The target is a branched-chain-amino-acid aminotransferase from rosids.

Target sequence: MKCEKGEKFSHGNLIRYGTFDVSPAAGILNYRQGIFEGLKEYRTEERSILLFRPEENALRMKAGADRLCMTSPSVEQFIKAVKDTVLANKCWVPPAGRGTLYLRPLLMGTGATLGVGLSTEYTFLIYCSPVSNYHKVCYRYAFYLQHN

Starting binder: GDDEVDPEEIREFKKFIKENFLIIPDDYPPSENGSGLSNEENFRLMKKYYKAFRASGDEDDLEMAVYYYSLIR

All structures here are computed, and each change's effect is inferred from a model's score for the interface, not measured.

What happens if the binder's Asp27 goes to Val and Glu63 to Asp? Asp27, in a loop, grazes the target's Lys90, while Glu63, in the third helix, meets target Tyr42 and forms a salt bridge with Lys40.

Prediction: The variant is inferior by the score. Val27 gains contacts, including target Ile49 and Leu87, and Asp63 keeps its salt bridge. Two salt bridges elsewhere disappear and another forms, so the cause is unclear.

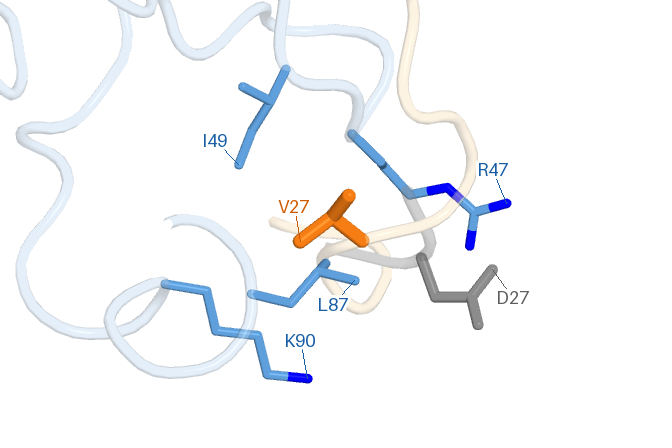
Asp27 to Val near target Arg47, Ile49, Leu87 and Lys90, with the old binder overlaid on the new pose (old side chain gray, new orange, target blue). Dashes in these pictures mark polar contacts in a single prediction; a bond that most other predictions lack is treated as absent in the text.

How does the binder respond to Ile24 to Arg, Glu59 to Phe and Tyr67 to Phe? Ile24, on its strand, rests against the target's Leu51 and Val86. In the third helix, Glu59 brushes target Phe52 and Tyr67 lies against Gly97.

Prediction: Predicted affinity falls. Both new phenylalanines find contacts, but Arg24 keeps only the backbone hydrogen bond to target Ile49. A charged side chain probably suits this hydrophobic patch poorly.

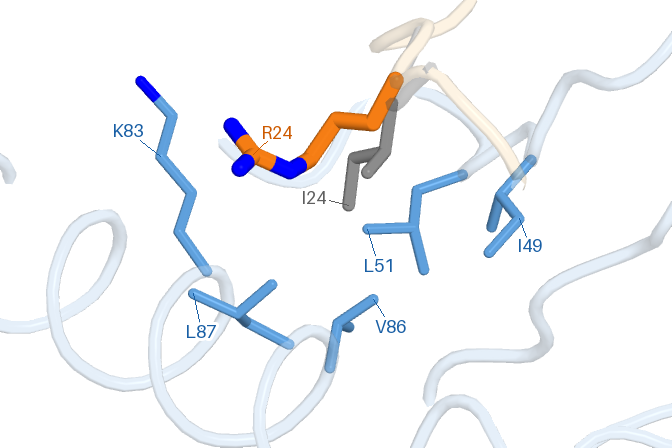
Ile24 to Arg beside target Ile49, Leu51 and Val86.

What about Tyr28 to Arg with Glu63 to Met? The binder's loop residue Tyr28 touches target Arg43 and Pro95, and Glu63 pairs with target Lys40.

Prediction: This pair is superior by the score and enters the working design. Arg28 hydrogen-bonds to the backbone of target Lys90, though it sits near the like charge of Arg43. Met63 gives up the salt bridge and nestles against target Tyr42 and Thr100. Either the hydrogen bond or the nonpolar packing could account for the gain.

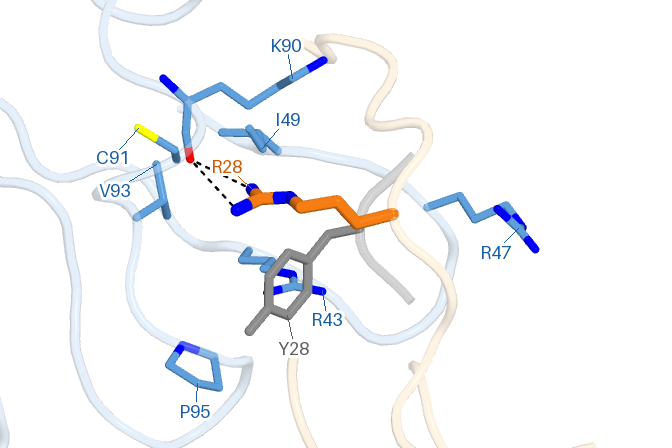
Tyr28 to Arg among target Arg43, Lys90 and Pro95.

Suppose the next trial takes Arg28 to Tyr, Pro30 to Asp and Met63 to Glu? This gives up the contacts just described and replaces a loop proline lying against the target's Glu45 and Arg47.

Prediction: Predicted affinity falls sharply, and the model cannot place the binder reliably. The variant is simply the starting binder with Asp30, which casts suspicion on that residue. Repulsion from target Glu45 is plausible, but there are no trustworthy contacts to confirm it.

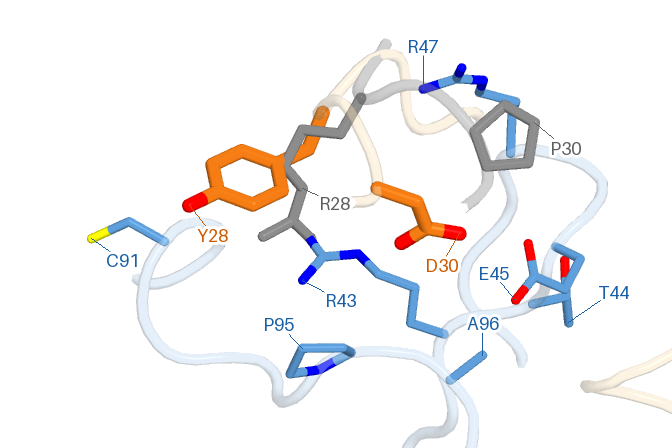
Arg28 to Tyr and Pro30 to Asp, with target Arg43, Glu45, Arg47 and Pro95.

Where do Asn20 to Leu and Pro30 to Tyr lead? Asn20, ending the binder's first helix, touches target Phe52 and hydrogen-bonds to Arg53 through both backbone and side chain. Pro30 again starts against target Glu45 and Arg47.

Prediction: The result is far inferior by the score. Leu20 cannot make the side-chain hydrogen bond. Tyr30 keeps the proline's neighbors, but binder residues 27 and 28 lose hydrogen bonds, suggesting a disturbed loop.

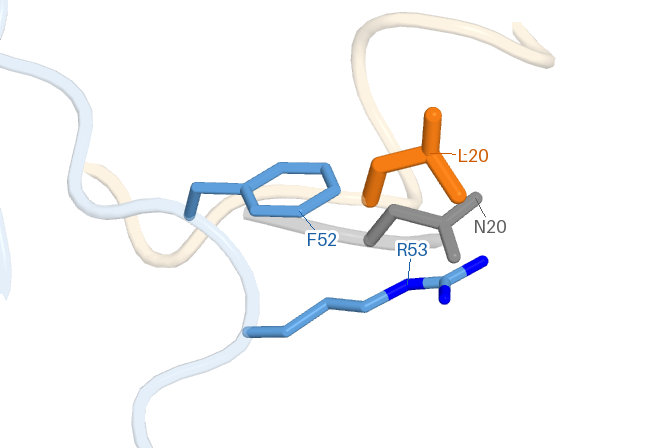
Asn20 to Leu next to target Phe52 and Arg53.

What follows from Phe21 to Met, Leu22 to Phe and Glu59 to Trp? On the binder's strand, Phe21 covers target Leu50, Leu51 and Phe52, and Leu22 fits among Leu51, Pro54 and Lys83. Glu59 now hydrogen-bonds to target Tyr42 and touches Phe52.

Prediction: There is a large fall in predicted affinity. Met21 loses target Leu51, Phe22 trades Lys83 for Ile79, and Trp59 reaches Tyr42 with a backbone hydrogen bond. The larger rings may fit poorly, although no single substitution can be blamed.

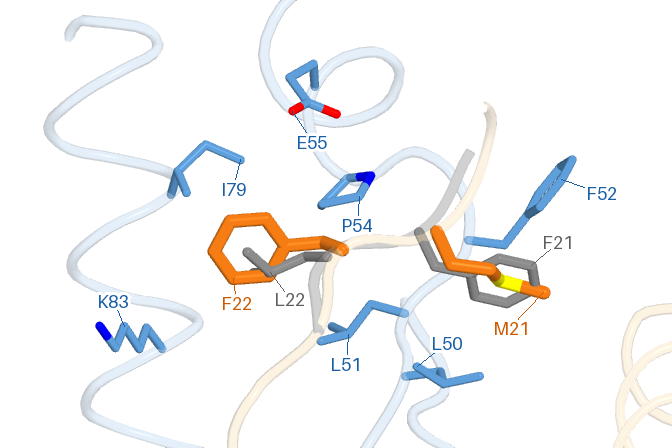
Leu22 to Phe and Phe21 to Met, with target Leu50, Leu51, Phe52, Pro54, Ile79 and Lys83.

How do Pro29 to Glu, Pro30 to Trp and Asp60 to Tyr fare? The binder's Pro29 makes a backbone hydrogen bond to target Arg43, and Pro30 adjoins Glu45 and Arg47. Asp60, in the third helix, forms a salt bridge with target Lys40.

Prediction: By the score, they are far inferior. Glu29 hardly reaches target Arg43, Trp30 shifts toward Arg43 and Thr44, and Tyr60 finds no lasting partner. Binder Ser31 also loses its hydrogen bonds to target Glu45. Both the lost salt bridge and a loop loosened by removing two prolines could contribute.

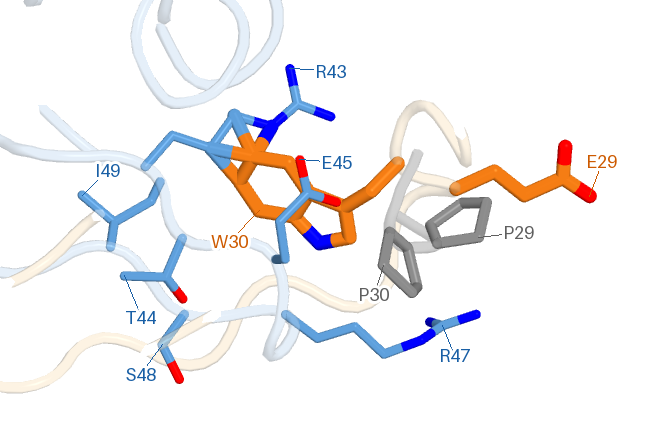
Pro30 to Trp and Pro29 to Glu near target Arg43, Thr44, Glu45 and Arg47.

What comes of Arg28 to Glu with Leu71 to Asn? The binder's Arg28 contacts target Arg43 and Lys90, and Leu71, late in the third helix, leans on target Glu45.

Prediction: The score is essentially unchanged, and the working design stays as it is. Glu28 touches only target Arg43, and Asn71 scarcely meets Glu45. Unless the effects cancel, neither the positive charge at 28 nor its hydrogen bond seems essential.

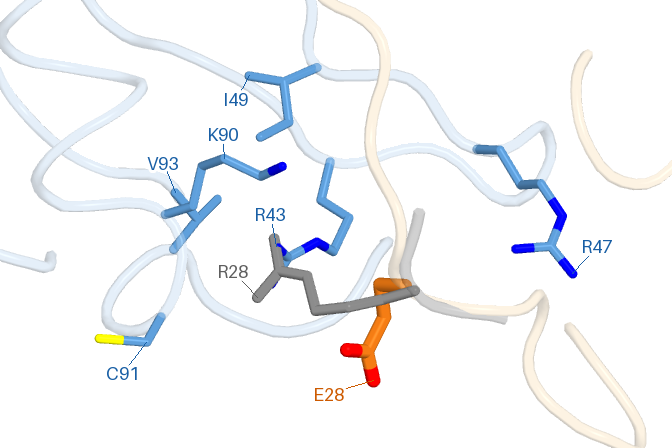
Arg28 to Glu beside target Arg43 and Lys90.

And if Leu71 to Asn is paired with Tyr69 to His? Both lie in the binder's third helix, Leu71 against target Glu45 and Tyr69 just within reach of Glu46.

Prediction: Predicted affinity rises, and both substitutions join the working design. His69 has no stable target contact and Asn71 only skims Glu45, so the contacts do not explain the improvement.

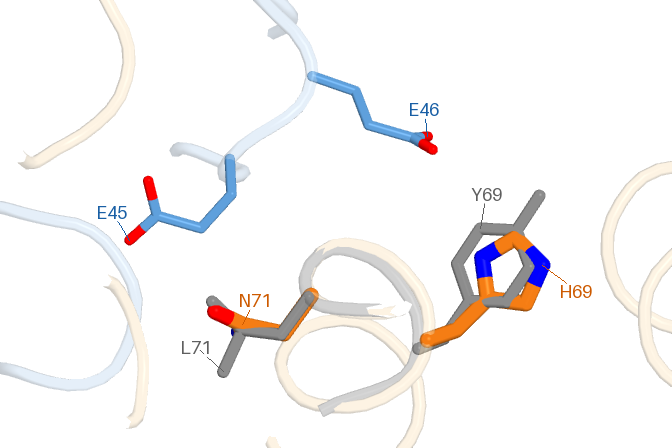
Leu71 to Asn and Tyr69 to His near target Glu45 and Glu46.

What do Arg28 to Phe and Ser70 to Lys do? Arg28 still lies by the target's Arg43 and Lys90. Ser70, in the binder's third helix, touches target Glu45 and Glu46 and hydrogen-bonds to the Glu45 backbone.

Prediction: Predicted affinity holds about level, and neither is kept. Phe28 settles against target Arg43 and Pro95, while Lys70 exchanges the hydrogen bond for a salt bridge with Glu46. Both may be roughly even trades.

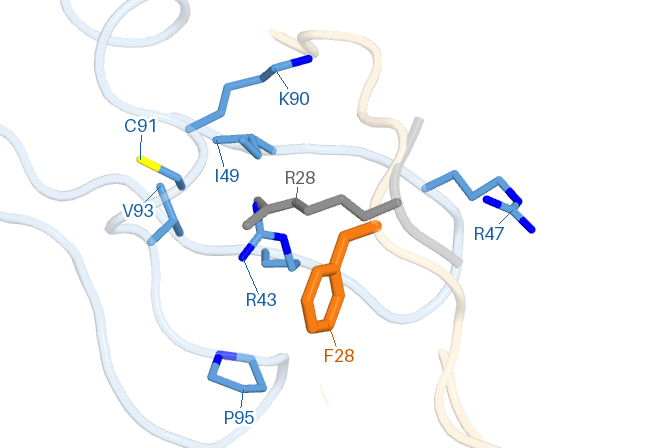
Arg28 to Phe among target Arg43, Lys90 and Pro95.

How does the score respond to Phe16 to Leu and Phe21 to Met? Phe16, in the binder's first helix, grazes target Phe52. Phe21 spans target Tyr42, Leu50, Leu51 and Phe52.

Prediction: It hardly moves, leaving the working design unchanged. Leu16 makes no lasting contact, but Met21 keeps all its partners except target Tyr42. Methionine seems an adequate hydrophobic stand-in, which shifts suspicion for the earlier fall with Met21 toward Phe22 and Trp59.

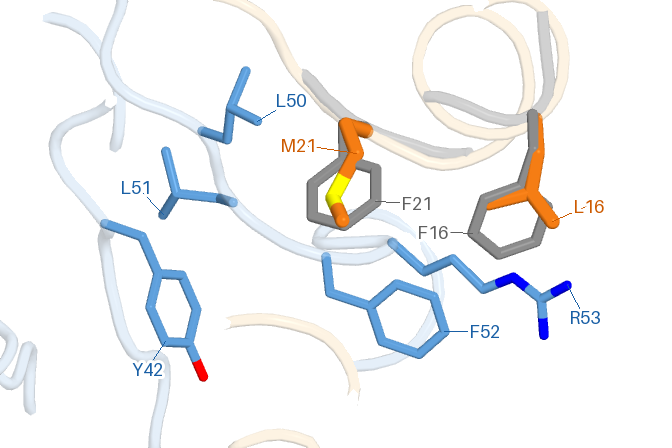
Phe21 to Met and Phe16 to Leu, with target Tyr42, Leu50, Leu51 and Phe52.

What is the effect of Phe16 to Ser, Asp26 to Ile and Asn71 to Thr? The binder's Phe16 and Asn71 have only glancing contacts. Its loop residue Asp26 forms a salt bridge with target Arg43 and lies along Arg47, Ser48 and Ile49.

Prediction: Predicted affinity falls steeply. Ile26 keeps the backbone hydrogen bond to target Arg47 and adds contact with Lys90, but cannot pair with a charge. That is a likely cost in so basic a patch. Ser16 and Thr71 have no steady partners, and binder residues 17, 20 and 21 also lose some packing.

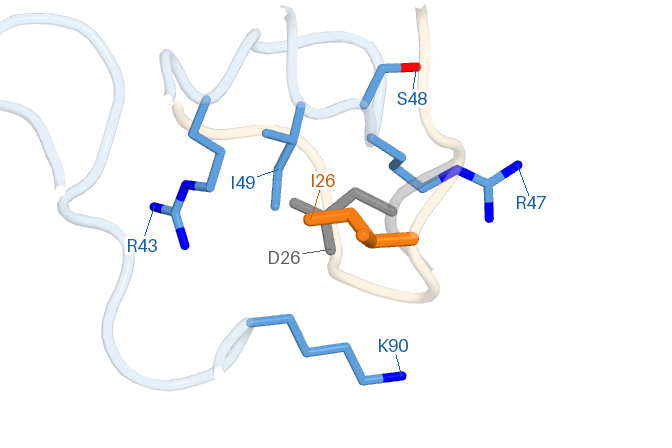
Asp26 to Ile beside target Arg43, Arg47, Ser48, Ile49 and Lys90.

What if Leu22 goes to Phe and Ser70 to Asp? The binder's Leu22 sits among target Leu51, Pro54 and Lys83, and Ser70 against Glu45 and Glu46.

Prediction: This variant is inferior by the score. Phe22 retains the leucine's contacts and adds target Ile79. Asp70 keeps the hydrogen bond but brings a negative charge close to target Glu46. Repulsion there, or crowding by the ring, may be responsible.

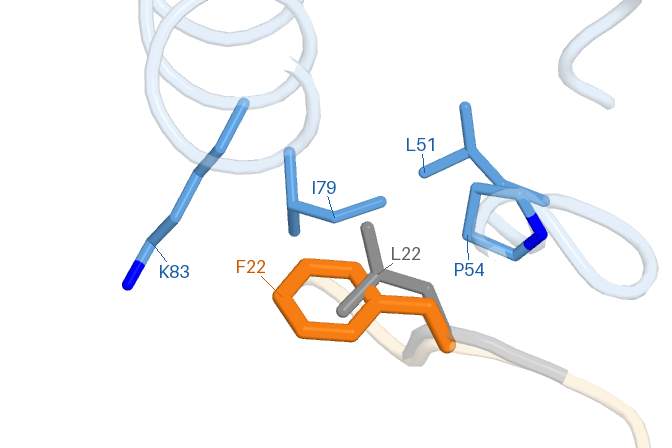
Leu22 to Phe among target Leu51, Pro54, Ile79 and Lys83.

Where do Phe16 to Tyr and Phe53 to Ala leave the design? The binder's Phe16 brushes target Phe52, and its Phe53, in the second helix, rests on the same ring.

Prediction: The score stays about the same, and neither is adopted. Tyr16 remains marginal and Ala53 loses contact, suggesting that a ring at binder position 53 is dispensable.

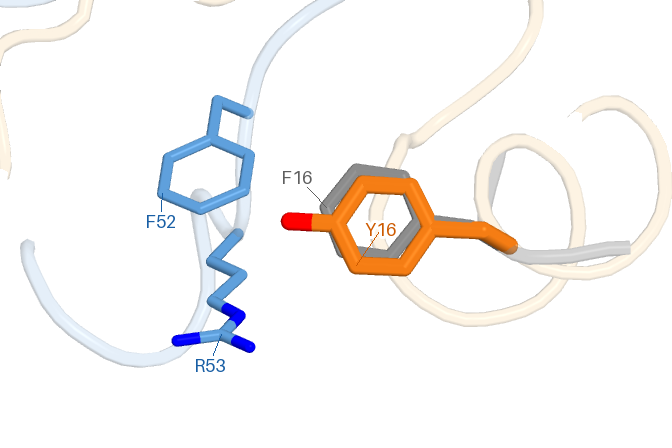
Phe16 to Tyr near target Phe52 and Arg53.

How about Glu19 to Lys, Pro30 to Arg and Phe53 to Trp? Glu19, in the binder's first helix, has no steady partner. Pro30 touches target Glu45 and Arg47, and Phe53 touches target Phe52.

Prediction: Predicted affinity rises, and all three pass into the working design. Arg30 hydrogen-bonds to the backbone of target Glu45, Trp53 stays on Phe52, and Lys19 remains without a partner. Binder Arg28 lets go of target Lys90. A positive side chain near the acidic target loop may help, but its share is not isolated.

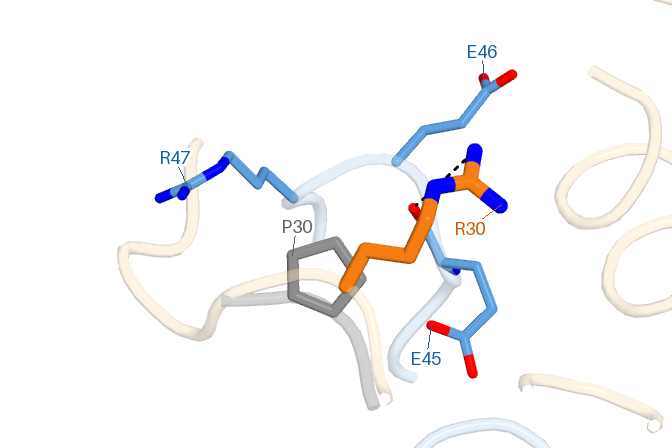
Pro30 to Arg beside target Glu45, Glu46 and Arg47.

What happens with Leu22 to Trp and Leu62 to Trp? The binder's Leu22 occupies its niche by target Leu51, Pro54 and Lys83, while Leu62, in the third helix, meets target Phe52.

Prediction: The pair is inferior by the score. Trp22 hydrogen-bonds to target Glu55 and reaches Ile79, but loses packing with Leu51 and Lys83. Trp62 adds target Tyr42. As with Phe22, a ring may be too bulky for the leucine's niche.

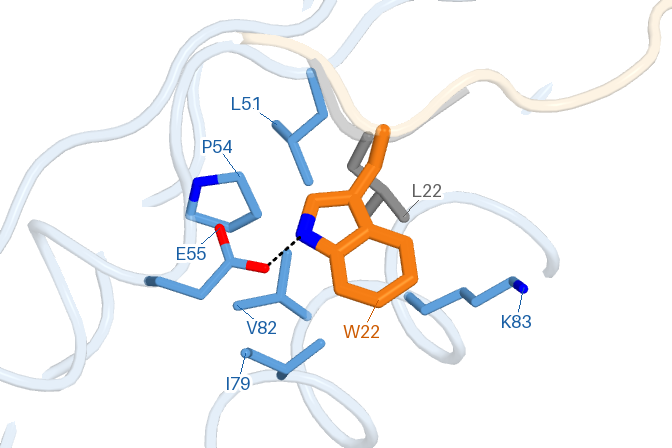
Leu22 to Trp with target Leu51, Pro54, Glu55, Ile79 and Lys83.

The best design overall carries Glu19 to Lys, Tyr28 to Arg, Pro30 to Arg, Phe53 to Trp, Glu63 to Met, Tyr69 to His and Leu71 to Asn. It is far superior to the start by the score, and its interface is modelled with confidence.

Final binder: GDDEVDPEEIREFKKFIKKNFLIIPDDRPRSENGSGLSNEENFRLMKKYYKAWRASGDEDDLMMAVYYHSNIR

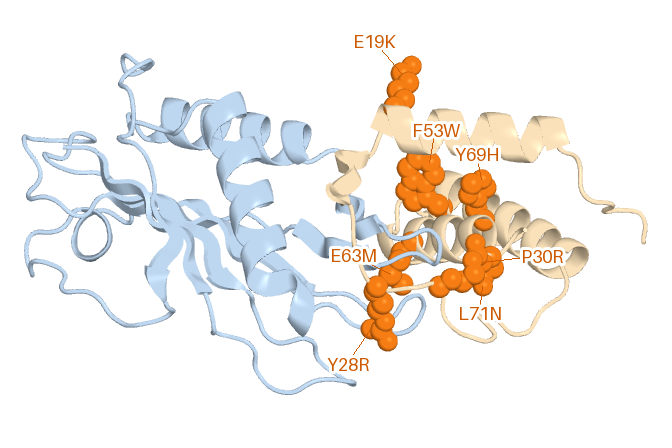
The final complex, with the target pale blue, the binder pale orange and side chains that differ from the start as orange spheres.

The predictions favor a binder strand that pairs with the target's backbone at Ile49 and Leu51 and presents hydrophobic side chains: Phe or Met at 21, Leu at 22, and Ile at 23 and 24. Around it they favor Asn20 hydrogen-bonding to target Arg53, Asp26 paired with Arg43, and Asp60 paired with Lys40. Binder Glu59, Leu62 and Met63 cover the target's Tyr42 and Phe52, while Arg30, Ser31 and Ser70 hydrogen-bond to its Glu45. Binder positions 28 and 53 appear tolerant.

Since substitutions always came in groups, the cautions are inferences. The predictions disfavor rings at binder positions 22, 30 and 59, arginine at 24, aspartate at 30 or 70 near the target's glutamates, and nonpolar replacements for Asn20, Asp26 or Asp60.